Substitutions in a Minibinder Against a VOC Family Protein

The target is a VOC family protein from Microbacteriaceae, and the binder is an 86-residue miniprotein. All structures and binding outcomes here come from computation, not measurement.

Target sequence: MRSSLHHIGITVSNIDEAIRFYSAVSAGSATGPLIKSGPAVEAVTGASGAQIAQAFVTPAGGGAVIELLEYRGAPGDPIDPQPSRVGSCHAALIVADLDDALARAATLGVAPTSAPQVATQGPLEGWRYVYLIGPDEVRLELLEAPQPREHSVPHCPSRPHPATSAMLA

Starting design: MTAQQQELRDTLREVTKEAIKNGSSNDALAARALEVSKEVYGTENVDLDLKATDLGFIFFVYNKDTKILIVYWFPLKKLLAEIAAE

Folding the sequences together gives this model.
């Protein structure tokens, strides 16, 4: 058995809002929320009487899931969302069509933080990527794999990968 | 996708195309979508929300019995192309 990533966990202030956002952007599904409490939850959180609402969002393409957690009764403070802060992290979702995913986000009133970029080096070279800001100011990255290169089509060789962009988020 | 999930997607796509052709309001579309979702799932325990713009339609369909939410997205341009091809 090999190690694999099961999920990315995101603590949110409103789990119902977060379920809708992450399910819509990923064109996926969700289970929950499940309300958890009791000694194990108190031990893990260090908070007496804590309740946790938990949900899992499964992107349409499968793979690792997004775990959403809302701490009820004793919620913590929001983190600083600036991407340059040491220890910050974000989830990255592979989407089949980046323009379509951006249309879904726009239907929810969410715009990307910049125009889509094309990675110019590294293991994601040729991938398109862009960032969204989700609930609670949590950054989310969207990725689109490069389209296979069309070889020698007589009338339309015209879909080159977009030129040059930095890979860094 | 399960057979039931596929049936719901297909049904919601057709209901949405009919709403466009008839000039139905988003509220009327959501009410009809809820009706068909209950029929496909075989339960009254369904919540539905619709977000719609000139880009397309997002349906959030929650089955309260299974506690599974499924999202269906129909881009407007694709719906219009399908209607035109009919």
């Amino acid at each position: 058995m090999r190690s694999s990533l099961h999920h990315i966990g995101i603590t949110v202030s409103n789990i119902d809002e977060a379920i809708r956002f992450y399910s819509a952007v990923s064109a996926g599904s969700a289970t929950g929320p499940l309300i958890k409490s009791g000694p194990a939850v108190e031990a893990v959180t260090g908070a007496s009487g804590a309740q946790i609402a938990q949900a899992f969002v499964t992107p349409a393409g499968g793979g690792a899931v997004i775990e959403l957690l809302e701490y009820r009764g004793a919620p913590g403070d929001p983190i600083d969302p600036q991407p340059s802060r040491v220890g910050s992290c974000h989830a990255a979702l592979i989407v089949a069509d980046l323009d379509d995913a951006l249309a879904r986000a726009a239907t929810l009133g969410v715009a990307p933080t910049s125009a889509p970029q094309v990675a110019t080096q590294g293991p994601l070279e040729g991938w398109r990527y862009v960032y969204l800001i989700g609930p609670d100011e949590v950054r989310l990255e969207l990725l689109e794999a490069p389209q296979p290169r069309e070889h020698s089509v007589p009338h339309c060789p015209s879909r080159p990968h977009p030129a040059t962009s930095a890979m860094l988020a | 996708m399960t057979a039931q999930q596929q049936e719901l997607r297909d049904t919601l796509r057709e209901v949405t195309k009919e709403a466009i052709k008839n000039g139905s309001s988003n509220d009327a579309l959501a009410a009809r979508a809820l009706e068909v979702s209950k029929e496909v799932y075989g339960t009254e325990n369904v919540d539905l929300d619709l977000k719609a713009t000139d880009l397309g339609f997002i349906f959030f369909v929650y089955n309260k019995d299974t506690k599974i939410l499924i999202v269906y997205w129909f881009p407007l341009k694709k719906l219009l192309a399908e209607i035109a091809a009919e």

The binder presents three strands to the target. On strand 3, the backbones of Lys67, Leu69 and Val71 hydrogen bond to those of target Gly32, Ala30 and Gly28, while Trp73 hydrogen bonds to target Asp100. On strand 2, Ile58 and Phe60 rest against the target's helices, both touching its Leu108. On strand 1, Asp49 forms a salt bridge with target Arg20. Each mutant is compared with the parent sequence, the best design up to that point.

1. Were the binder to take on T53L+L55V+I58N, the predicted result would be essentially no change in binding. Leu53 adds contact with target Ala106, which the shorter Val55, in a loop, gives up. Asn58 loses target Arg104 and Leu108 but hydrogen bonds to Thr107. Gains and losses may cancel, and the parent stays.

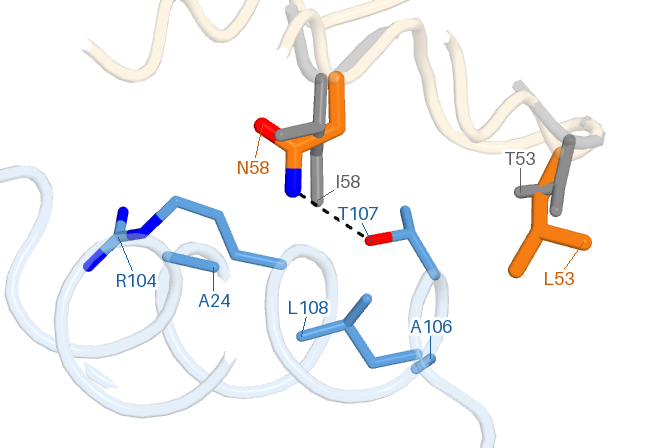
I58N and T53L near target Ala106, Thr107 and Leu108, with old side chains gray, new ones orange and target residues blue. The close-ups each come from a single predicted structure, whose polar contacts are dashed; the text goes by what most predictions agree on, which may be fewer bonds.

2. Introducing D49Y greatly decreases predicted affinity. The mutant cannot be placed reliably on the target. Tyrosine is bulky and uncharged, so losing the salt bridge to target Arg20 is a likely cause.

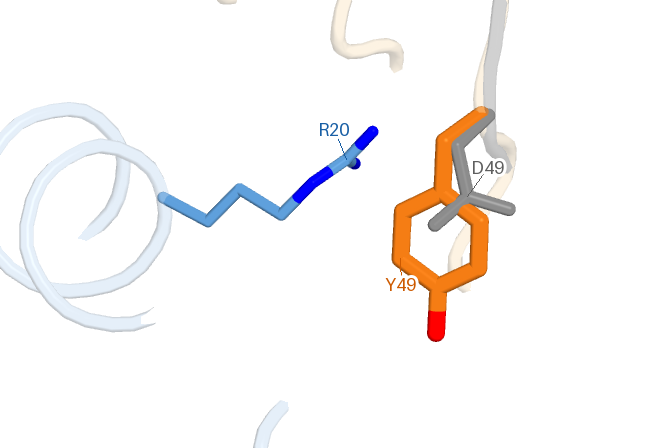
D49Y beside target Arg20, overlaid on the parent's pose.

3. The binder bearing I58L is predicted to engage the target more tightly than the parent does. Leucine keeps target Thr107 and Leu108 and exchanges Arg104 for Ala24. Branching farther from the backbone, it may fit better between the helices. I58L is carried forward.

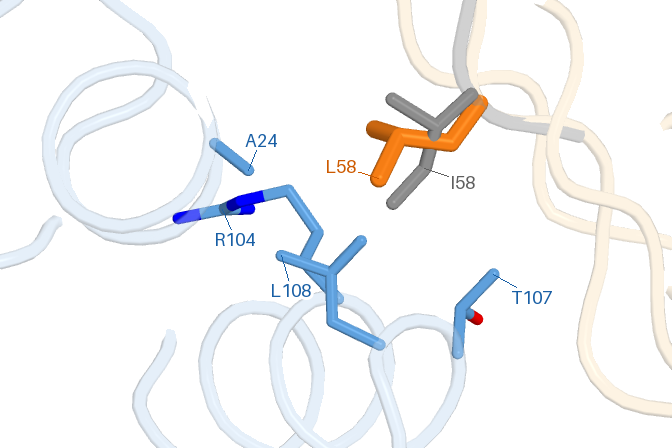
I58L among target Ala24, Arg104, Thr107 and Leu108.

4. With L58Y, the expected result is a large loss of binding. No trustworthy pose emerges. The space leucine fills beside target Ala24, Thr107 and Leu108 is probably too tight for a phenol ring.

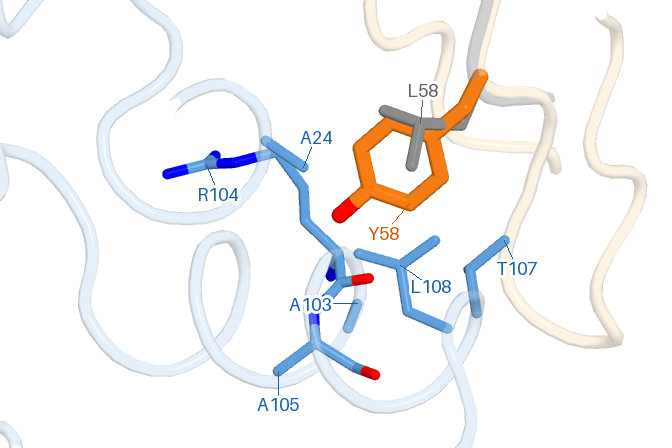
L58Y near target Ala24, Thr107 and Leu108, overlaid on the parent's pose.

5. Introducing I70E sharply lowers computed affinity. Ile70, on strand 3, only grazes target Gly28 and Ser29, and glutamate still grazes Ser29, so the contacts do not explain the loss. A charge here might disturb the binder's own packing.

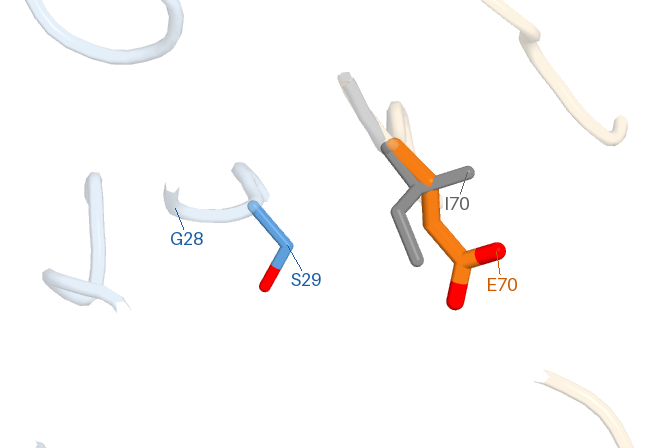
I70E beside target Gly28 and Ser29.

6. The binder bearing L58Y+K67L+L69T is predicted to engage the target far less tightly than the parent. Its placement is uncertain, leaving the fate of the backbone bonds at 67 and 69 unknown. L58Y is damaging alone and could account for the result.

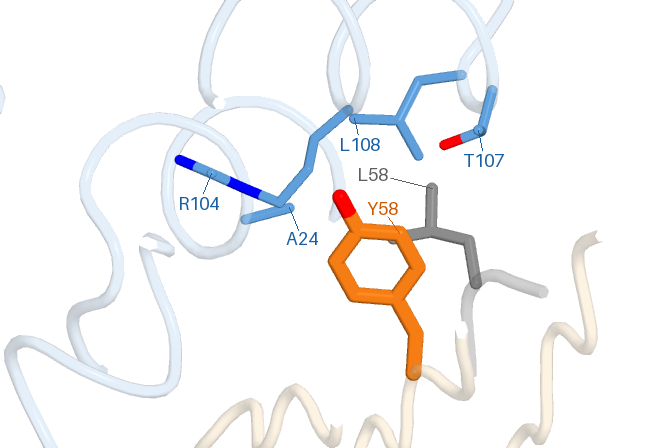
L58Y among target Ala24, Arg104, Thr107 and Leu108.

7. Were the binder to take on L58F, modelled binding would fall steeply. Again there is no dependable pose. Phenylalanine lacks tyrosine's hydroxyl, which points to the ring itself as a poor fit beside target Ala24 and Leu108.

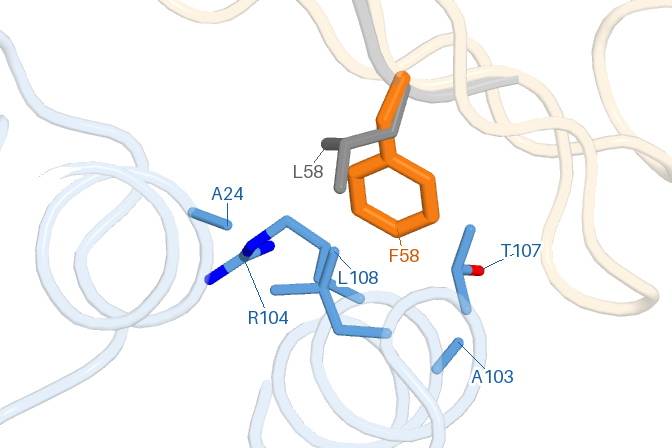
L58F near target Ala24, Thr107 and Leu108, overlaid on the parent's pose.

8. Introducing L55V+V71Q+W73V greatly reduces predicted affinity. The docking becomes unreliable. Valine cannot reproduce Trp73's hydrogen bond to target Asp100 or its broad cover of Ala103, Arg104 and Thr107, and Gln71 may crowd target Ser23 and Ala24. These effects cannot be separated.

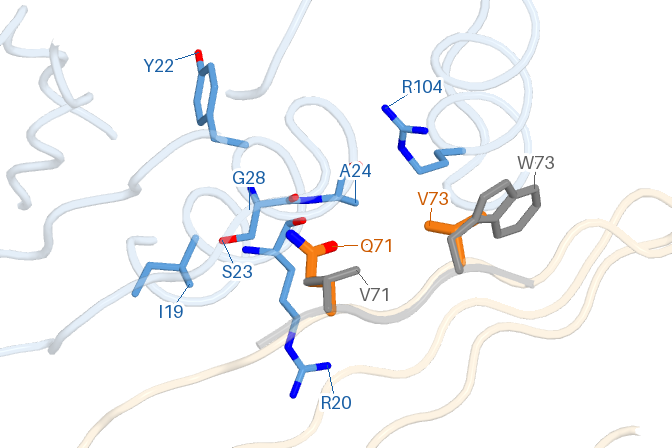
V71Q and W73V with target Ser23, Ala24 and Arg104, overlaid on the parent's pose.

9. The binder bearing K51M is expected to bind much less tightly than the parent. On strand 1, Lys51 only brushes target Thr107 and Leu108, whereas methionine settles against Leu108. The added hydrophobic contact looks helpful and offers no explanation for the loss.

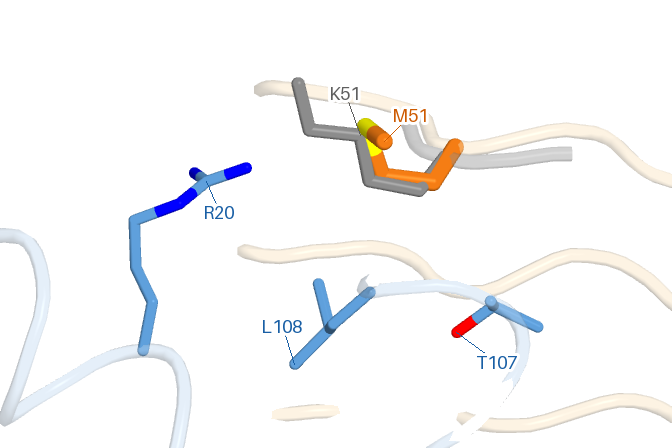
K51M near target Arg20, Thr107 and Leu108.

10. With L58A+F60A+K67M, the predicted result is a loss of binding. Both alanines lose hold of target Ala24 and Leu108, while Met67 keeps the backbone bond to target Gly32. New contacts, including a hydrogen bond from Thr53 to target Thr107, apparently cannot replace the missing hydrophobic bulk.

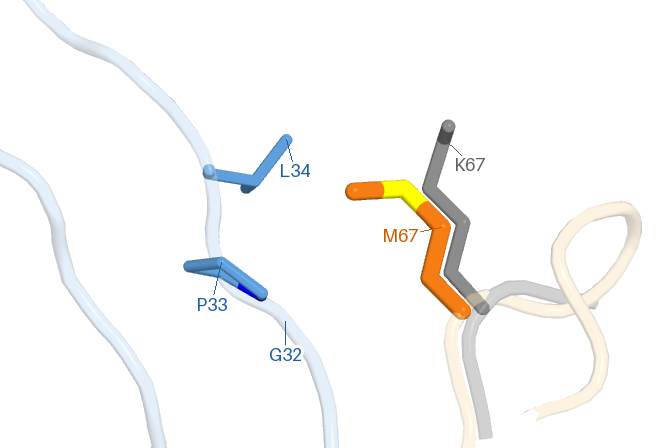
K67M beside target Gly32, Pro33 and Leu34.

11. Introducing K21R+T53S+V71S increases predicted affinity. Ser53 adds a hydrogen bond to target Thr107. Ser71 trades valine's contact with target Ser23 and Ala24 for hydrogen bonds to the backbone of Ser23 and Gly28. Arg21, in helix 1, makes no lasting target contact. Elsewhere, Lys51 and Leu69 settle against target Leu108 and Ile19, while Leu58 loses Thr107. The small hydroxyl side chains plausibly supply the gain, though neither is tested alone. All three substitutions are carried forward.

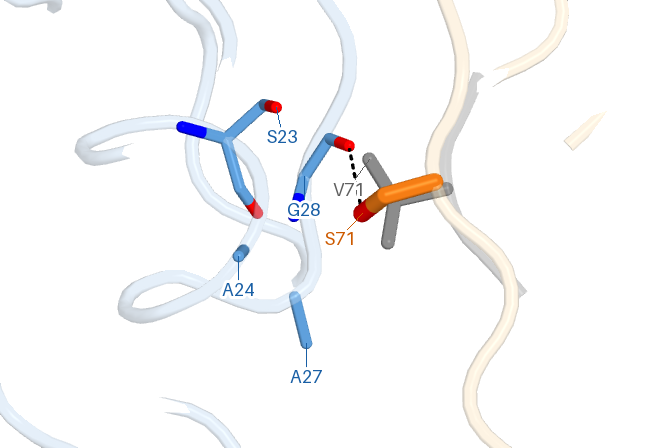
V71S with target Ser23, Ala24, Ala27 and Gly28.

12. The binder bearing D54N+Y62R+K67R is predicted to bind about as tightly as the parent. Loop position 54 stays clear of the target. On strand 2, Arg62 preserves tyrosine's hydrogen bond to the backbone of target Gly32 and adds a salt bridge to Asp16, while Arg67 keeps lysine's contacts. The new charge pair may be too exposed to help, and the parent is retained.

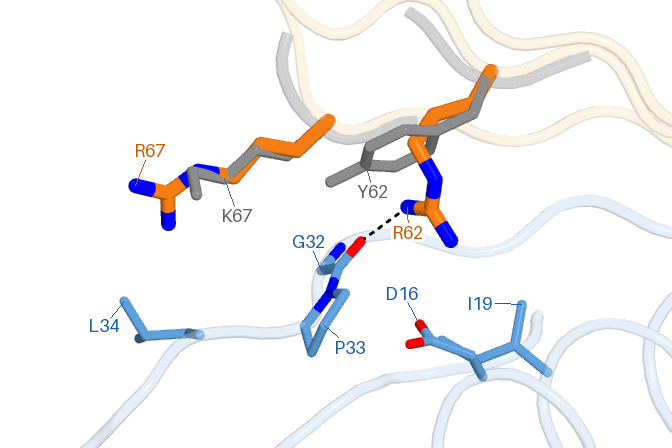
K67R and Y62R near target Asp16, Gly32 and Pro33.

13. Were the binder to take on I70V, computed binding would hardly change. Contact with target Ser29 becomes lighter. Taken with I70E, this suggests that a nonpolar, strand-favoring side chain matters more here than that contact.

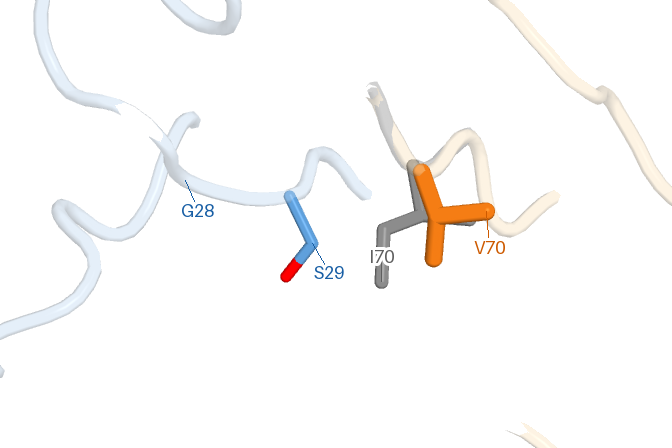
I70V beside target Gly28 and Ser29.

14. Introducing K51E+K67R+P75A severely decreases predicted affinity. The model finds no convincing placement. Glu51 reverses a charge beside target Leu108, and Ala75 removes a rigid strand 3 proline that skims target Asp100. K67R has been tolerated in another combination, so suspicion falls on these two.

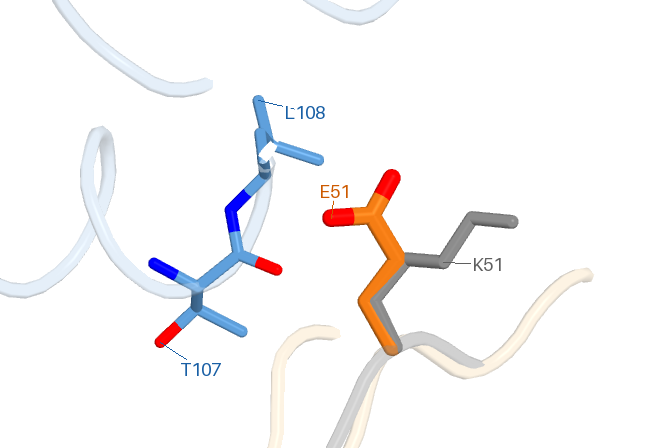
K51E near target Thr107 and Leu108, overlaid on the parent's pose.

15. The binder bearing R9K is expected to engage the target about as tightly as the parent. This helix 1 position keeps its positive charge and has no persistent target contact with either side chain.

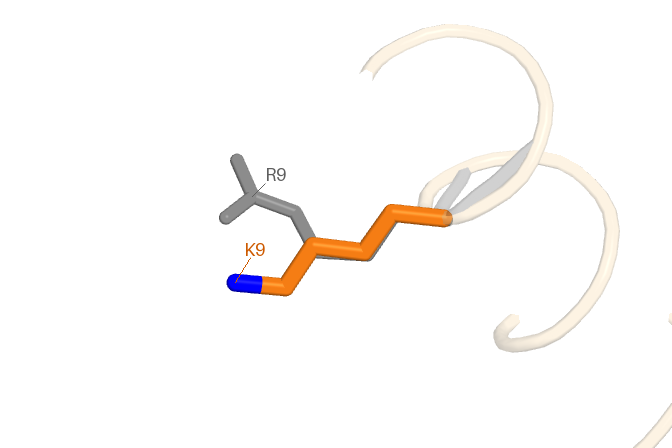
R9K, with no target residue close enough to draw.

16. With Y62R alone, predicted binding stays about the same. Arginine again hydrogen bonds to the backbone of target Gly32, but the salt bridge to Asp16 is absent, suggesting that it forms only loosely.

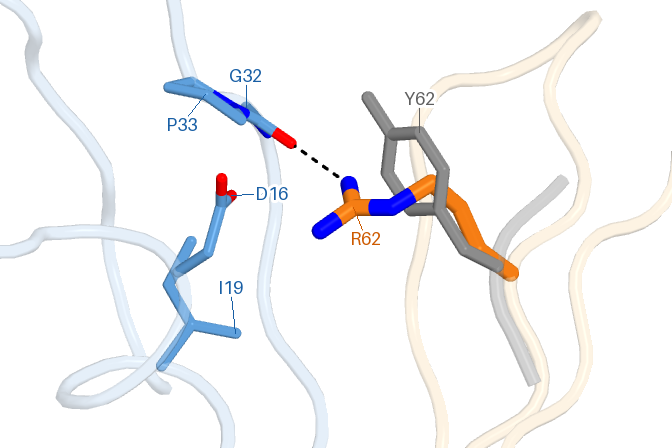
Y62R near target Asp16, Ile19, Gly32 and Pro33.

17. Introducing K51E+Y62R+K67R leaves modelled affinity essentially unchanged. Glu51 keeps contact with target Leu108 and forms a salt bridge with Arg20. Arg62 loses its bond to target Gly32, while Arg67 keeps its own. Glutamate can therefore be tolerated at 51, which implicates P75A in mutant 14, although the two mutants also differ at 62.

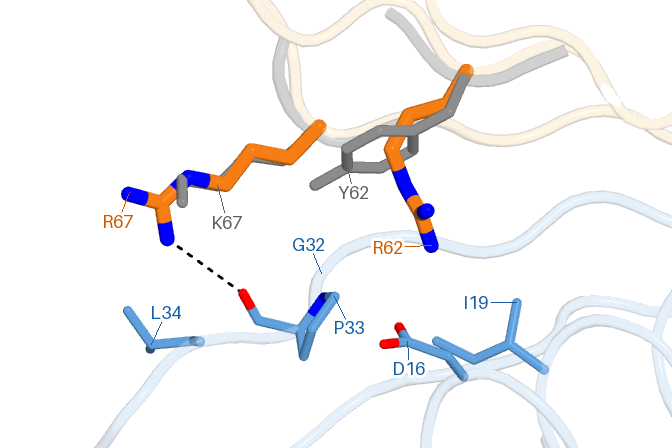
K67R and Y62R near target Asp16, Ile19 and Gly32.

18. The binder bearing F60N+K67Q+W73Q is predicted to bind far less tightly than the parent. Its position on the target is unresolved. Smaller polar amides replace the rings that cover target Arg20, Ala24 and Leu108 (Phe60) and Ala103, Arg104 and Thr107 (Trp73). Lost burial is a likely cause, but no single substitution can be blamed.

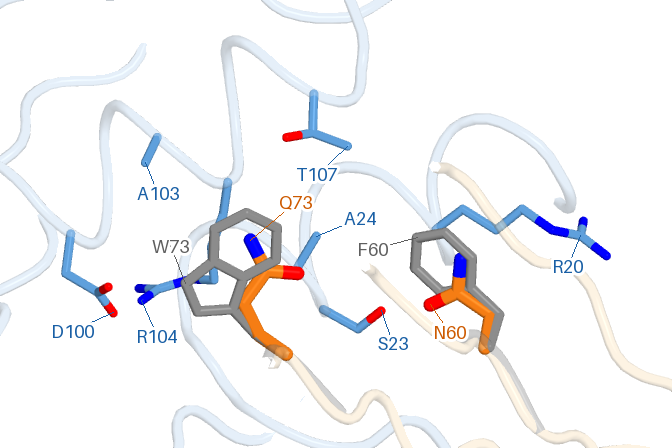
W73Q and F60N near target Arg20, Ala24, Asp100 and Arg104, overlaid on the parent's pose.

The best design is mutant 11, which carries K21R+T53S+I58L+V71S. It is predicted to bind far better than the starting design, with a confidently modelled interface.

Final sequence: MTAQQQELRDTLREVTKEAIRNGSSNDALAARALEVSKEVYGTENVDLDLKASDLGFLFFVYNKDTKILISYWFPLKKLLAEIAAE

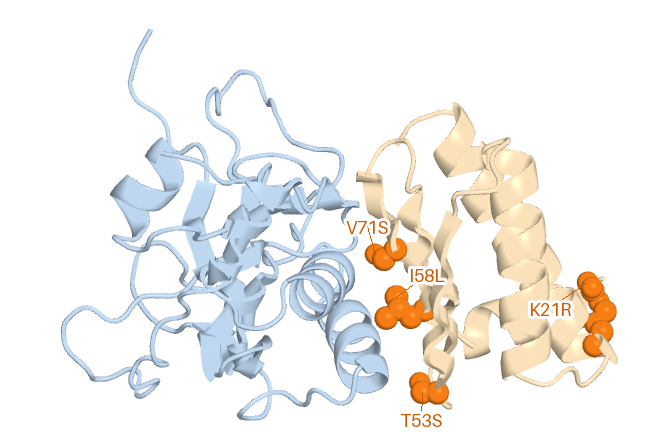
The final complex, with the target pale blue, the binder pale orange and side chains that differ from the start as orange spheres.

The predictions favor a binder that pairs strand 3 with the target's Gly28 to Gly32 segment and covers the neighboring helices with well-fitted hydrophobic side chains. They favor leucine at binder position 58, against target Ala24 and Leu108, flanked by the rings of Phe60 and Trp73, although those rings were replaced only in combinations. Around this core they favor an acid at 49 facing target Arg20 and, as a group with Arg21, serines at 53 and 71 that bond to target Thr107 and the backbone of Ser23 and Gly28.

Position 62 accepts tyrosine or arginine, and 67, which bonds through its backbone, accepts lysine or arginine. Position 70 suits isoleucine or valine. The predictions argue against aromatic rings at 58, tyrosine at 49, methionine at 51, glutamate at 70 and, less certainly, replacing Pro75.